The target is a cupin domain-containing protein from Eubacteriales: MNTVNMRLIPITPFKDSRGSLKKILKKSNMSKDLNIDEAYVLYSEKGAIRGNHYHKETTEYFCVLKGSIKFAMKGFGKEYIEEISIHEGDNIVIEVPPLTAHAIINEEDEKAIVLVLSTREYDENSTDTYKEVLY

The starting binder is a nanobody, numbered sequentially along its chain: DVQLVESGGGLVQAGGSLGLSCAASGTIYKWYIMGWYRQAPGKQREMVATSTSQGDTDYADSAKGRFTISRDNAKNTVYLQMNSLKPEDTAVYYCNYLAFRRDKRNKTYWGQGTQVTVSS

Modelled complex:
């Protein structure tokens, strides 16, 4: 790979008079042979930084439900840090594959709410989390 | 700043095919989504197909199996091949470019639109 391995997965909301619906993740949009083993919601306060790590086997999917998040990312063995901002309403899911260091930063005043889907259930006795400070 | 130049619209009979293209120039972002949206008279603009800077695609249900979005990375151009066209596909088709930025709200750019008319 000659780029950071992060993927943008566009989603298209359906709207009608009752409101709107977003299909966050469809099997057809996932990398092959992956299963979601855990889902959680991250509530990120102003100035909060989470992540600063990478995984060797775990893929994660991020969707900003409310507010805004800056993603900092670096490919394994690379020195260049990529940064993008994702805001509610951008209708995008971020796939972070193994060996992609990432940090999730809320630089805005508004609290952010992020849905996270992971291919590995957390196990404190056998974590797949390796520290790499980006931010 | 991104400029978009669309081409390829026109009149076609039902069952026919038509190809659209959209070339992006100016600032080229590393992370972006390009795509095609359409707006029929009296209706809201709707997504037809999108392609990310990494080549991942998405399609509206009405386009699946009939339309194909593709990219030429060297030309910063996206294409929409439309097959098996129906009168209900009649609309103005707009190229869209969504740039993901580091420190600011993401920026959306639109083309001027190109008319596609499908006669019965």
């Amino acid at each position: 790979m000659n780029t950071v391995n992060m993927r943008l997965i566009p989603i298209t909301p359906f709207k009608d008079s009752r409101g709107s619906l977003k299909k966050i993740l469809k099997k057809s949009n996932m990398s092959k042979d992956l299963n979601i083993d855990e889902a959680y919601v991250l509530y990120s306060e102003k100035g909060a930084i989470r992540g600063n790590h990478y995984h060797k086997e775990t893929t994660e999917y991020f969707c900003v439900l409310k507010g805004s998040i800056k993603f900092a990312m670096k490919g394994f063995g690379k020195e260049y840090i990529e940064e993008i901002s994702i805001h509610e309403g951008d209708n995008i899911v971020i796939e972070v594959p193994p060996l992609t260091a990432h940090a999730i930063i809320n630089e805005e005043d508004e609290k952010a709410i992020v849905l996270v889907l992971s291919t590995r259930e957390y196990d404190e006795n056998s974590t797949d989390t390796y520290k790499e400070v980006l931010y | 700043d991104v400029q978009l130049v669309e081409s390829g619209g026109g009149l076609v009979q039902a069952g026919g095919s038509l190809g659209l293209s959209c070339a992006a120039s100016g600032t080229i972002y590393k992370w972006y989504i390009m795509g095609w949206y359409r707006q029929a008279p009296g209706k809201q603009r709707e997504m037809v197909a999108t392609s990310t800077s990494q080549g991942d695609t998405d399609y509206a249900d009405s386009a699946k199996g009939r339309f194909t979005i593709s990219r030429d990375n060297a030309k910063n151009t996206v294409y929409l091949q439309m097959n098996s066209l129906k009168p209900e596909d009649t609309a103005v088709y707009y190229c869209n470019y969504l740039a993901f930025r580091r420190d600011k709200r993401n920026k959306t750019y639109w083309g001027q639109g190109t008319q596609v008319t499908v006669s019965s």

All structures here are computed, so every effect on binding is a prediction, not a measurement.

Does changing the binder's Leu98 to Gln hurt or help binding? It is predicted to help, and this variant becomes the template. In CDR3, leucine only grazes target Asp90, whereas glutamine hydrogen-bonds to its backbone. That bond may outweigh binder Asp58's lost links to target Thr12 and Lys26.

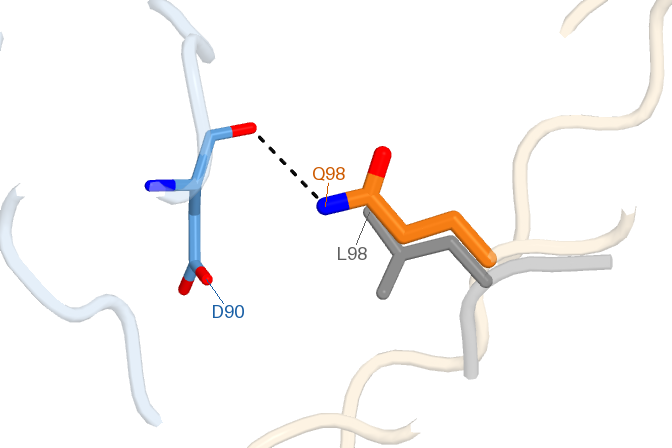
Leu98 to Gln beside target Asp90, with the old side chain gray, the new one orange and the target blue. These views use one predicted model apiece and draw its polar contacts as dashes; the text counts only contacts that most of the models share.

Is the Ile33 to Phe variant worth synthesizing for tighter binding? Probably not: predicted binding is about the same, so the template stays. This CDR1 ring reaches beyond target Pro10 to Leu8 and Ile92, but binder Trp31 loses target Glu82, perhaps cancelling the gain.

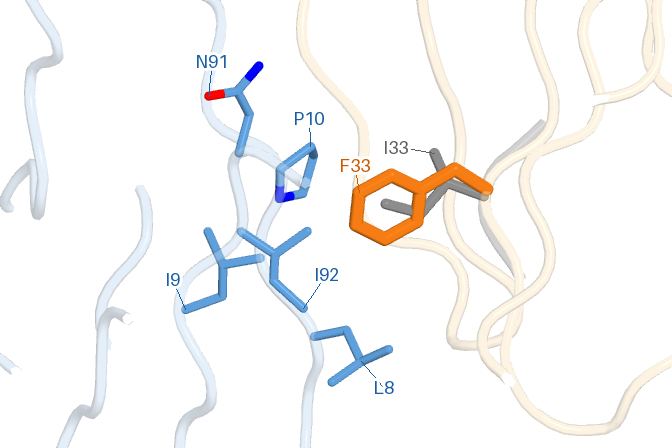
Ile33 to Phe near target Leu8, Pro10 and Ile92.

Does binding survive Gln54 to Leu intact? No, it is predicted to weaken sharply, and the edit is dropped. The CDR2 glutamine only brushes target Met6 and Leu8, and the variant cannot be placed reliably, so the contacts do not explain the loss.

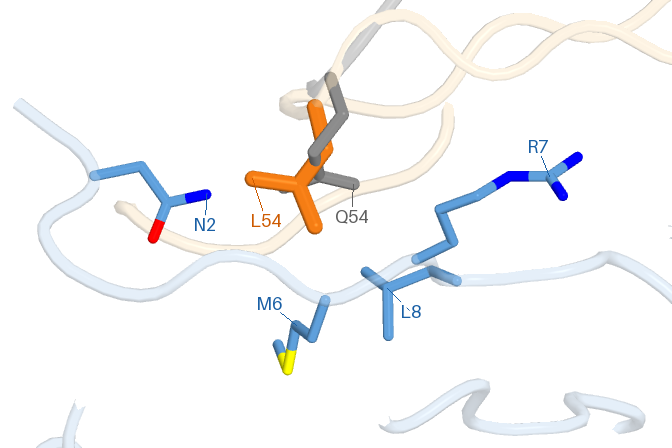
Gln54 to Leu near target Met6, Arg7 and Leu8.

Do Gln98 to His and Phe100 to Asp together hurt or help? They hurt predicted binding badly, and neither is kept. In the template, Gln98 bonds to target Asp90, while Phe100 rests against target Leu8, Ile86, Asp90 and Ile92. No dependable pose emerges for the variant. A carboxylate plausibly suits this greasy, partly acidic patch poorly, though either edit could be responsible.

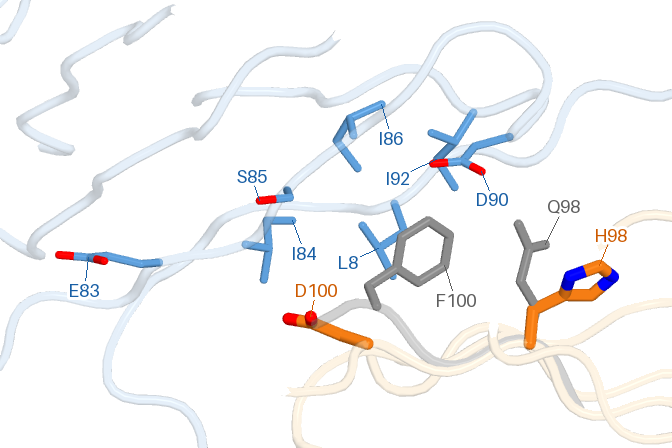
Gln98 to His and Phe100 to Asp, overlaid on the template's pose near target Leu8, Ile86, Asp90 and Ile92.

Is Phe100 to Gly worth making for a tighter grip? No, it is expected to bind far worse, so Phe100 stays. Glycine removes the whole CDR3 ring from the target's hydrophobic patch, and the binder's placement becomes uncertain. This single edit suggests that the ring is an anchor.

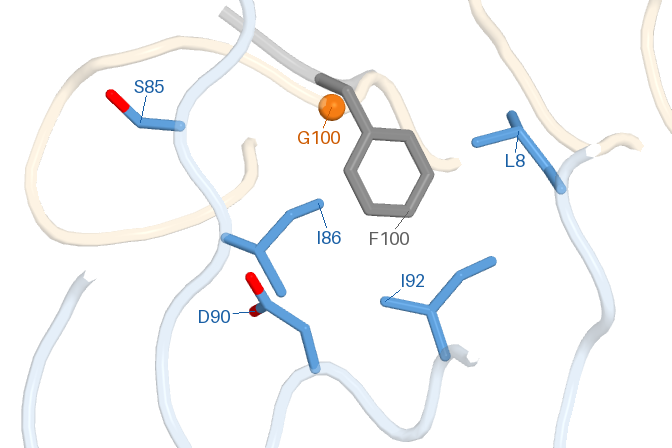
Phe100 to Gly, overlaid on the template's pose near target Leu8, Ile86 and Ile92.

Does binding hold up after Thr52 to Val? No, modelled binding falls steeply, and the template stands. In CDR2, threonine touches target Leu8 and Pro10, while valine keeps only Leu8. The two side chains are similar in size, which suggests that the hydroxyl matters.

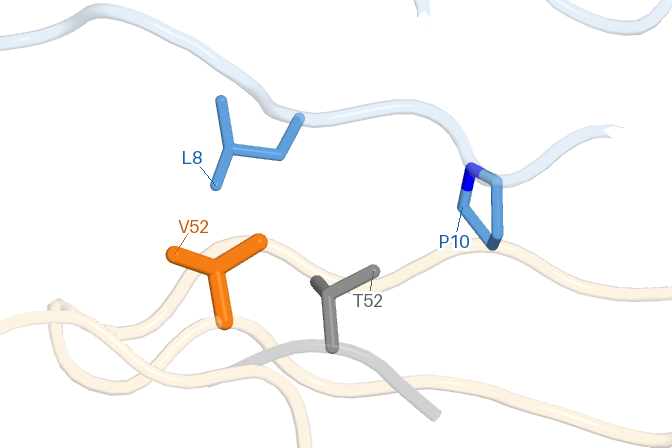
Thr52 to Val beside target Leu8 and Pro10.

Does Thr52 to Leu help or hurt? It is predicted to hurt greatly and is discarded. Although larger, leucine makes only glancing contact with target Leu8 and Pro10, where threonine sits snugly. The position seems to prefer a small, polar side chain.

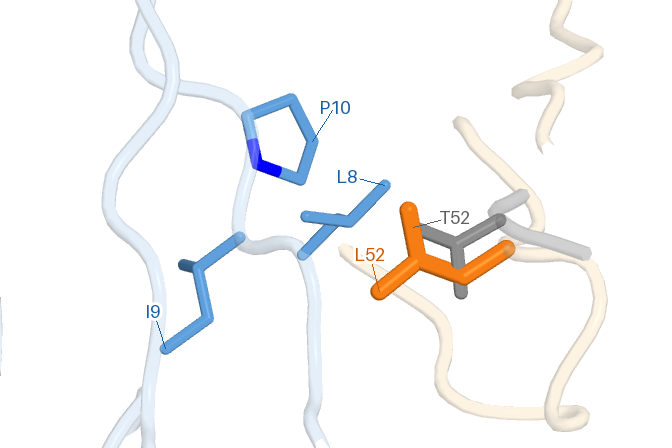
Thr52 to Leu beside target Leu8, Ile9 and Pro10.

Does the Asp56 to Pro variant merit synthesis? Likely yes: predicted binding improves, making it the template. This CDR2 position gives up a salt bridge with target Arg7 but still lies against it and adds Ile9. Binder Thr52 also gains a hydrogen bond to the backbone of target Leu8. Proline restricts backbone motion, so it may steady the loop against this strand.

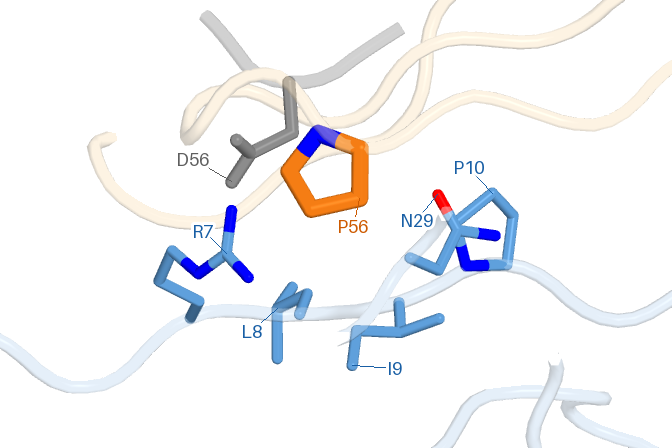
Asp56 to Pro near target Arg7, Leu8 and Ile9.

Does binding survive Ile33 to Phe combined with Thr52 to Ser? Yes, it is predicted to stay about level, and the template is unchanged. The ring adds target Leu8, Ile9 and Pro10 to isoleucine's contact with Ile92. Serine keeps the bond to target Leu8 but sheds threonine's packing, so gains and losses may balance.

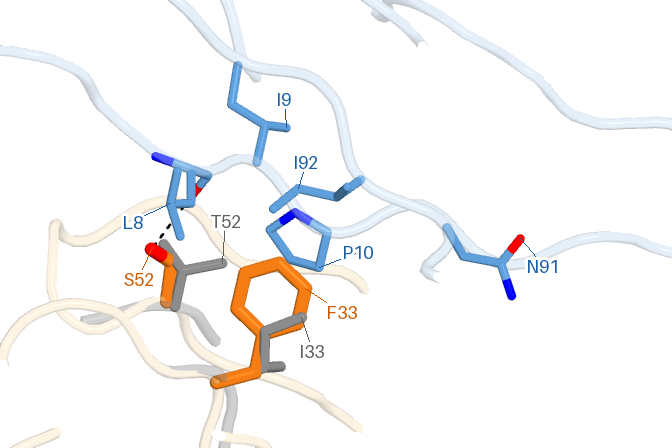
Ile33 to Phe and Thr52 to Ser near target Leu8, Ile9, Pro10 and Ile92.

Does Ile33 to Phe alone hurt or help the current template? It hurts predicted binding severely and is rejected. The ring again reaches target Leu8 and Pro10, but binder Thr52 loses its bond to target Leu8 and its contact with Ile9. Since serine retains that bond beside the same ring, phenylalanine may crowd threonine in the proline-containing loop.

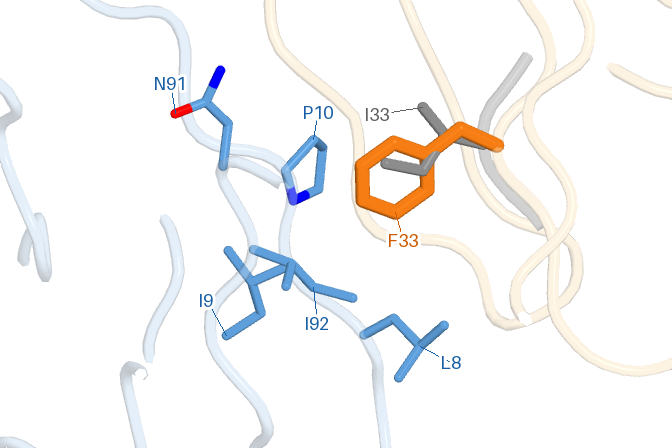
Ile33 to Phe among target Leu8, Ile9, Pro10 and Ile92.

Is Thr57 to Ser worth synthesizing for higher affinity? No, it is expected to bind worse, so Thr57 remains. The backbone of this CDR2 threonine hydrogen-bonds to target Asn29, which serine hardly reaches, and binder Thr52 slips away from target Ile9. Threonine's branching may help shape the loop.

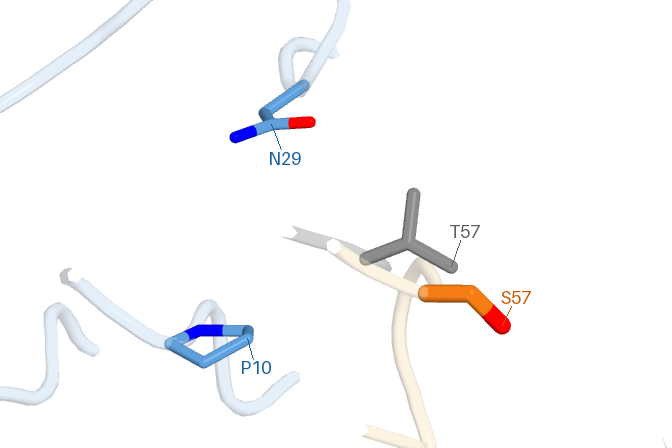
Thr57 to Ser near target Pro10 and Asn29.

Does binding come through Thr52 to Ser plus Gln54 to Thr intact? Yes, it is predicted to improve, and both edits enter the template. Each smaller residue loses some packing but keeps its hydrogen bond to the backbone of target Leu8. Binder Ile33 and Thr50 now meet target Pro10, and binder Gln98 regains its backbone bond to target Asp90. The pair may allow closer seating, though neither edit earns the credit alone.

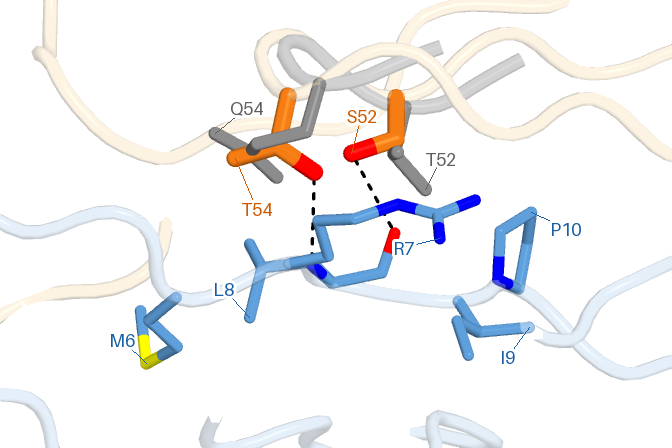
Thr52 to Ser and Gln54 to Thr along target Arg7, Leu8 and Pro10.

Do Pro56 to Asp and Arg102 to Ala together hurt or help? Neither, by prediction, so the template holds. Aspartate restores the salt bridge to target Arg7 and touches Leu8 and Ile9. In CDR3, alanine preserves arginine's contact with target Glu83 and its backbone bond to Ser85, suggesting that the long side chain is dispensable.

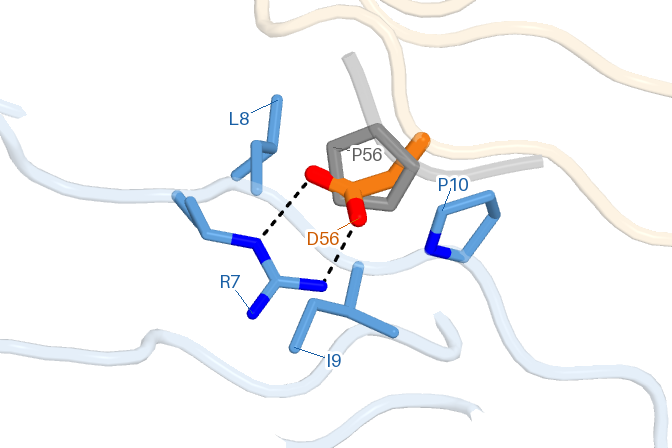
Pro56 to Asp beside target Arg7, Leu8 and Ile9.

Is a variant pairing Pro56 to Asp with Arg101 to Phe worth making? No, computed binding is weaker, and both edits are left behind. Aspartate again pairs with target Arg7, and phenylalanine keeps arginine's main-chain bond to target Ser85. The previous variant casts suspicion on the edit at 101, but the contacts offer no explanation.

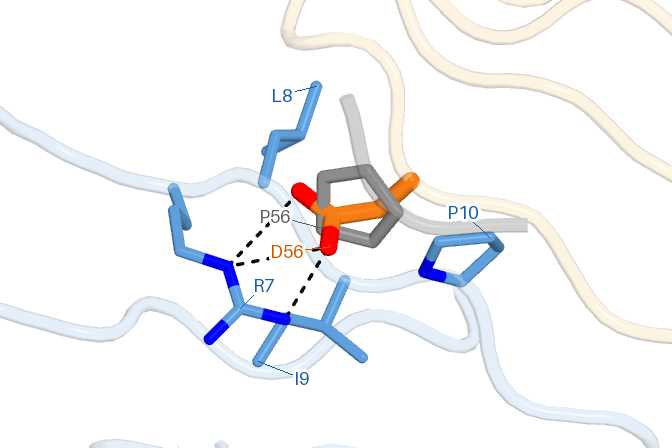
Pro56 to Asp near target Arg7, Ile9 and Pro10.

Does binding withstand Phe100 to His? No, it weakens in the model, and phenylalanine is retained. Histidine still meets target Leu8, Ile84, Asp90 and Ile92 but loses Ile86, while binder Asn106 loses its bond to target Ser85. The smaller, more polar ring probably fills the patch less well.

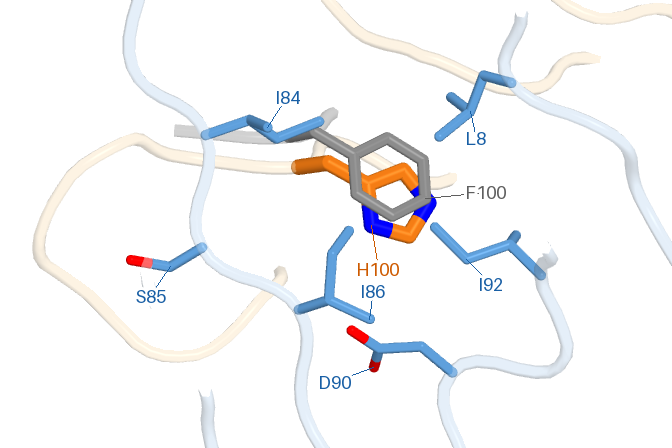
Phe100 to His among target Leu8, Ile84, Ile86 and Ile92.

Do Phe100 to Arg and Lys104 to Glu together help or hurt? They are predicted to hurt heavily, and neither is adopted. Arginine forms a salt bridge with target Asp90 but abandons Leu8, Ile84 and Ile86, and binder Gln98 and Asn106 lose their bonds to the target backbone. Binder position 104 only skims the surface either way. Lost hydrophobic packing is the likelier cause, though the edits are not separated.

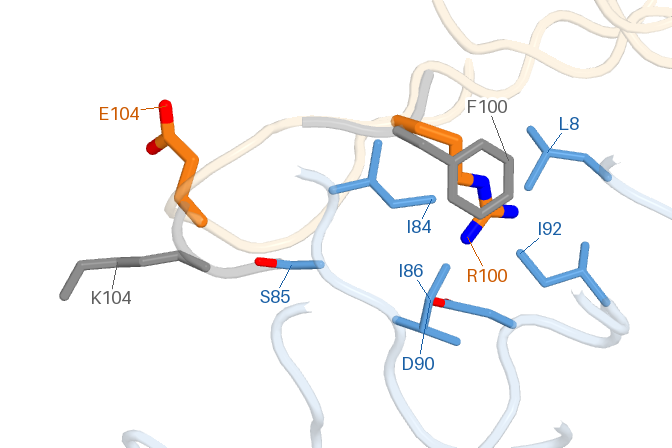
Phe100 to Arg and Lys104 to Glu with target Leu8, Ile84, Ile86 and Asp90.

The best design carries Leu98 to Gln, Asp56 to Pro, Thr52 to Ser and Gln54 to Thr, and is predicted to bind far better than the start, with a confidently modelled interface: DVQLVESGGGLVQAGGSLGLSCAASGTIYKWYIMGWYRQAPGKQREMVATSSSTGPTDYADSAKGRFTISRDNAKNTVYLQMNSLKPEDTAVYYCNYQAFRRDKRNKTYWGQGTQVTVSS

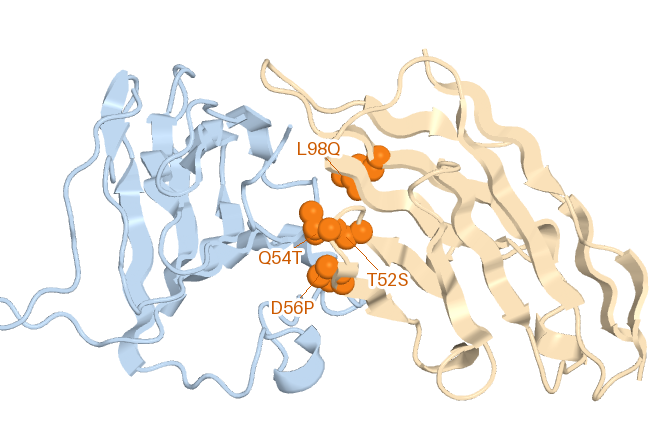
The final complex, with the target pale blue, the binder pale orange and the changed side chains as orange spheres.

Against this target, the predictions favor a hydrophobic anchor surrounded by hydrogen bonds to the target backbone. In CDR3, that means phenylalanine at 100, covering target Leu8, Ile84, Ile86 and Ile92, and glutamine at 98, reaching target Asp90. In CDR2, they favor small hydroxyl-bearing residues at 52 and 54 to bond with target Leu8, threonine at 57, and proline at 56, although aspartate there keeps pace in one later pairing. Binder Lys30, Trp31 and Asp58, never edited, add salt bridges or packing, while binder residues 101, 102 and 106 bond to target Ser85.

The predictions disfavor glycine, histidine or a charged residue at binder position 100, valine or leucine at 52, and leucine at 54. Phenylalanine at 33 brings no expected gain and is costly alongside Thr52 and Pro56.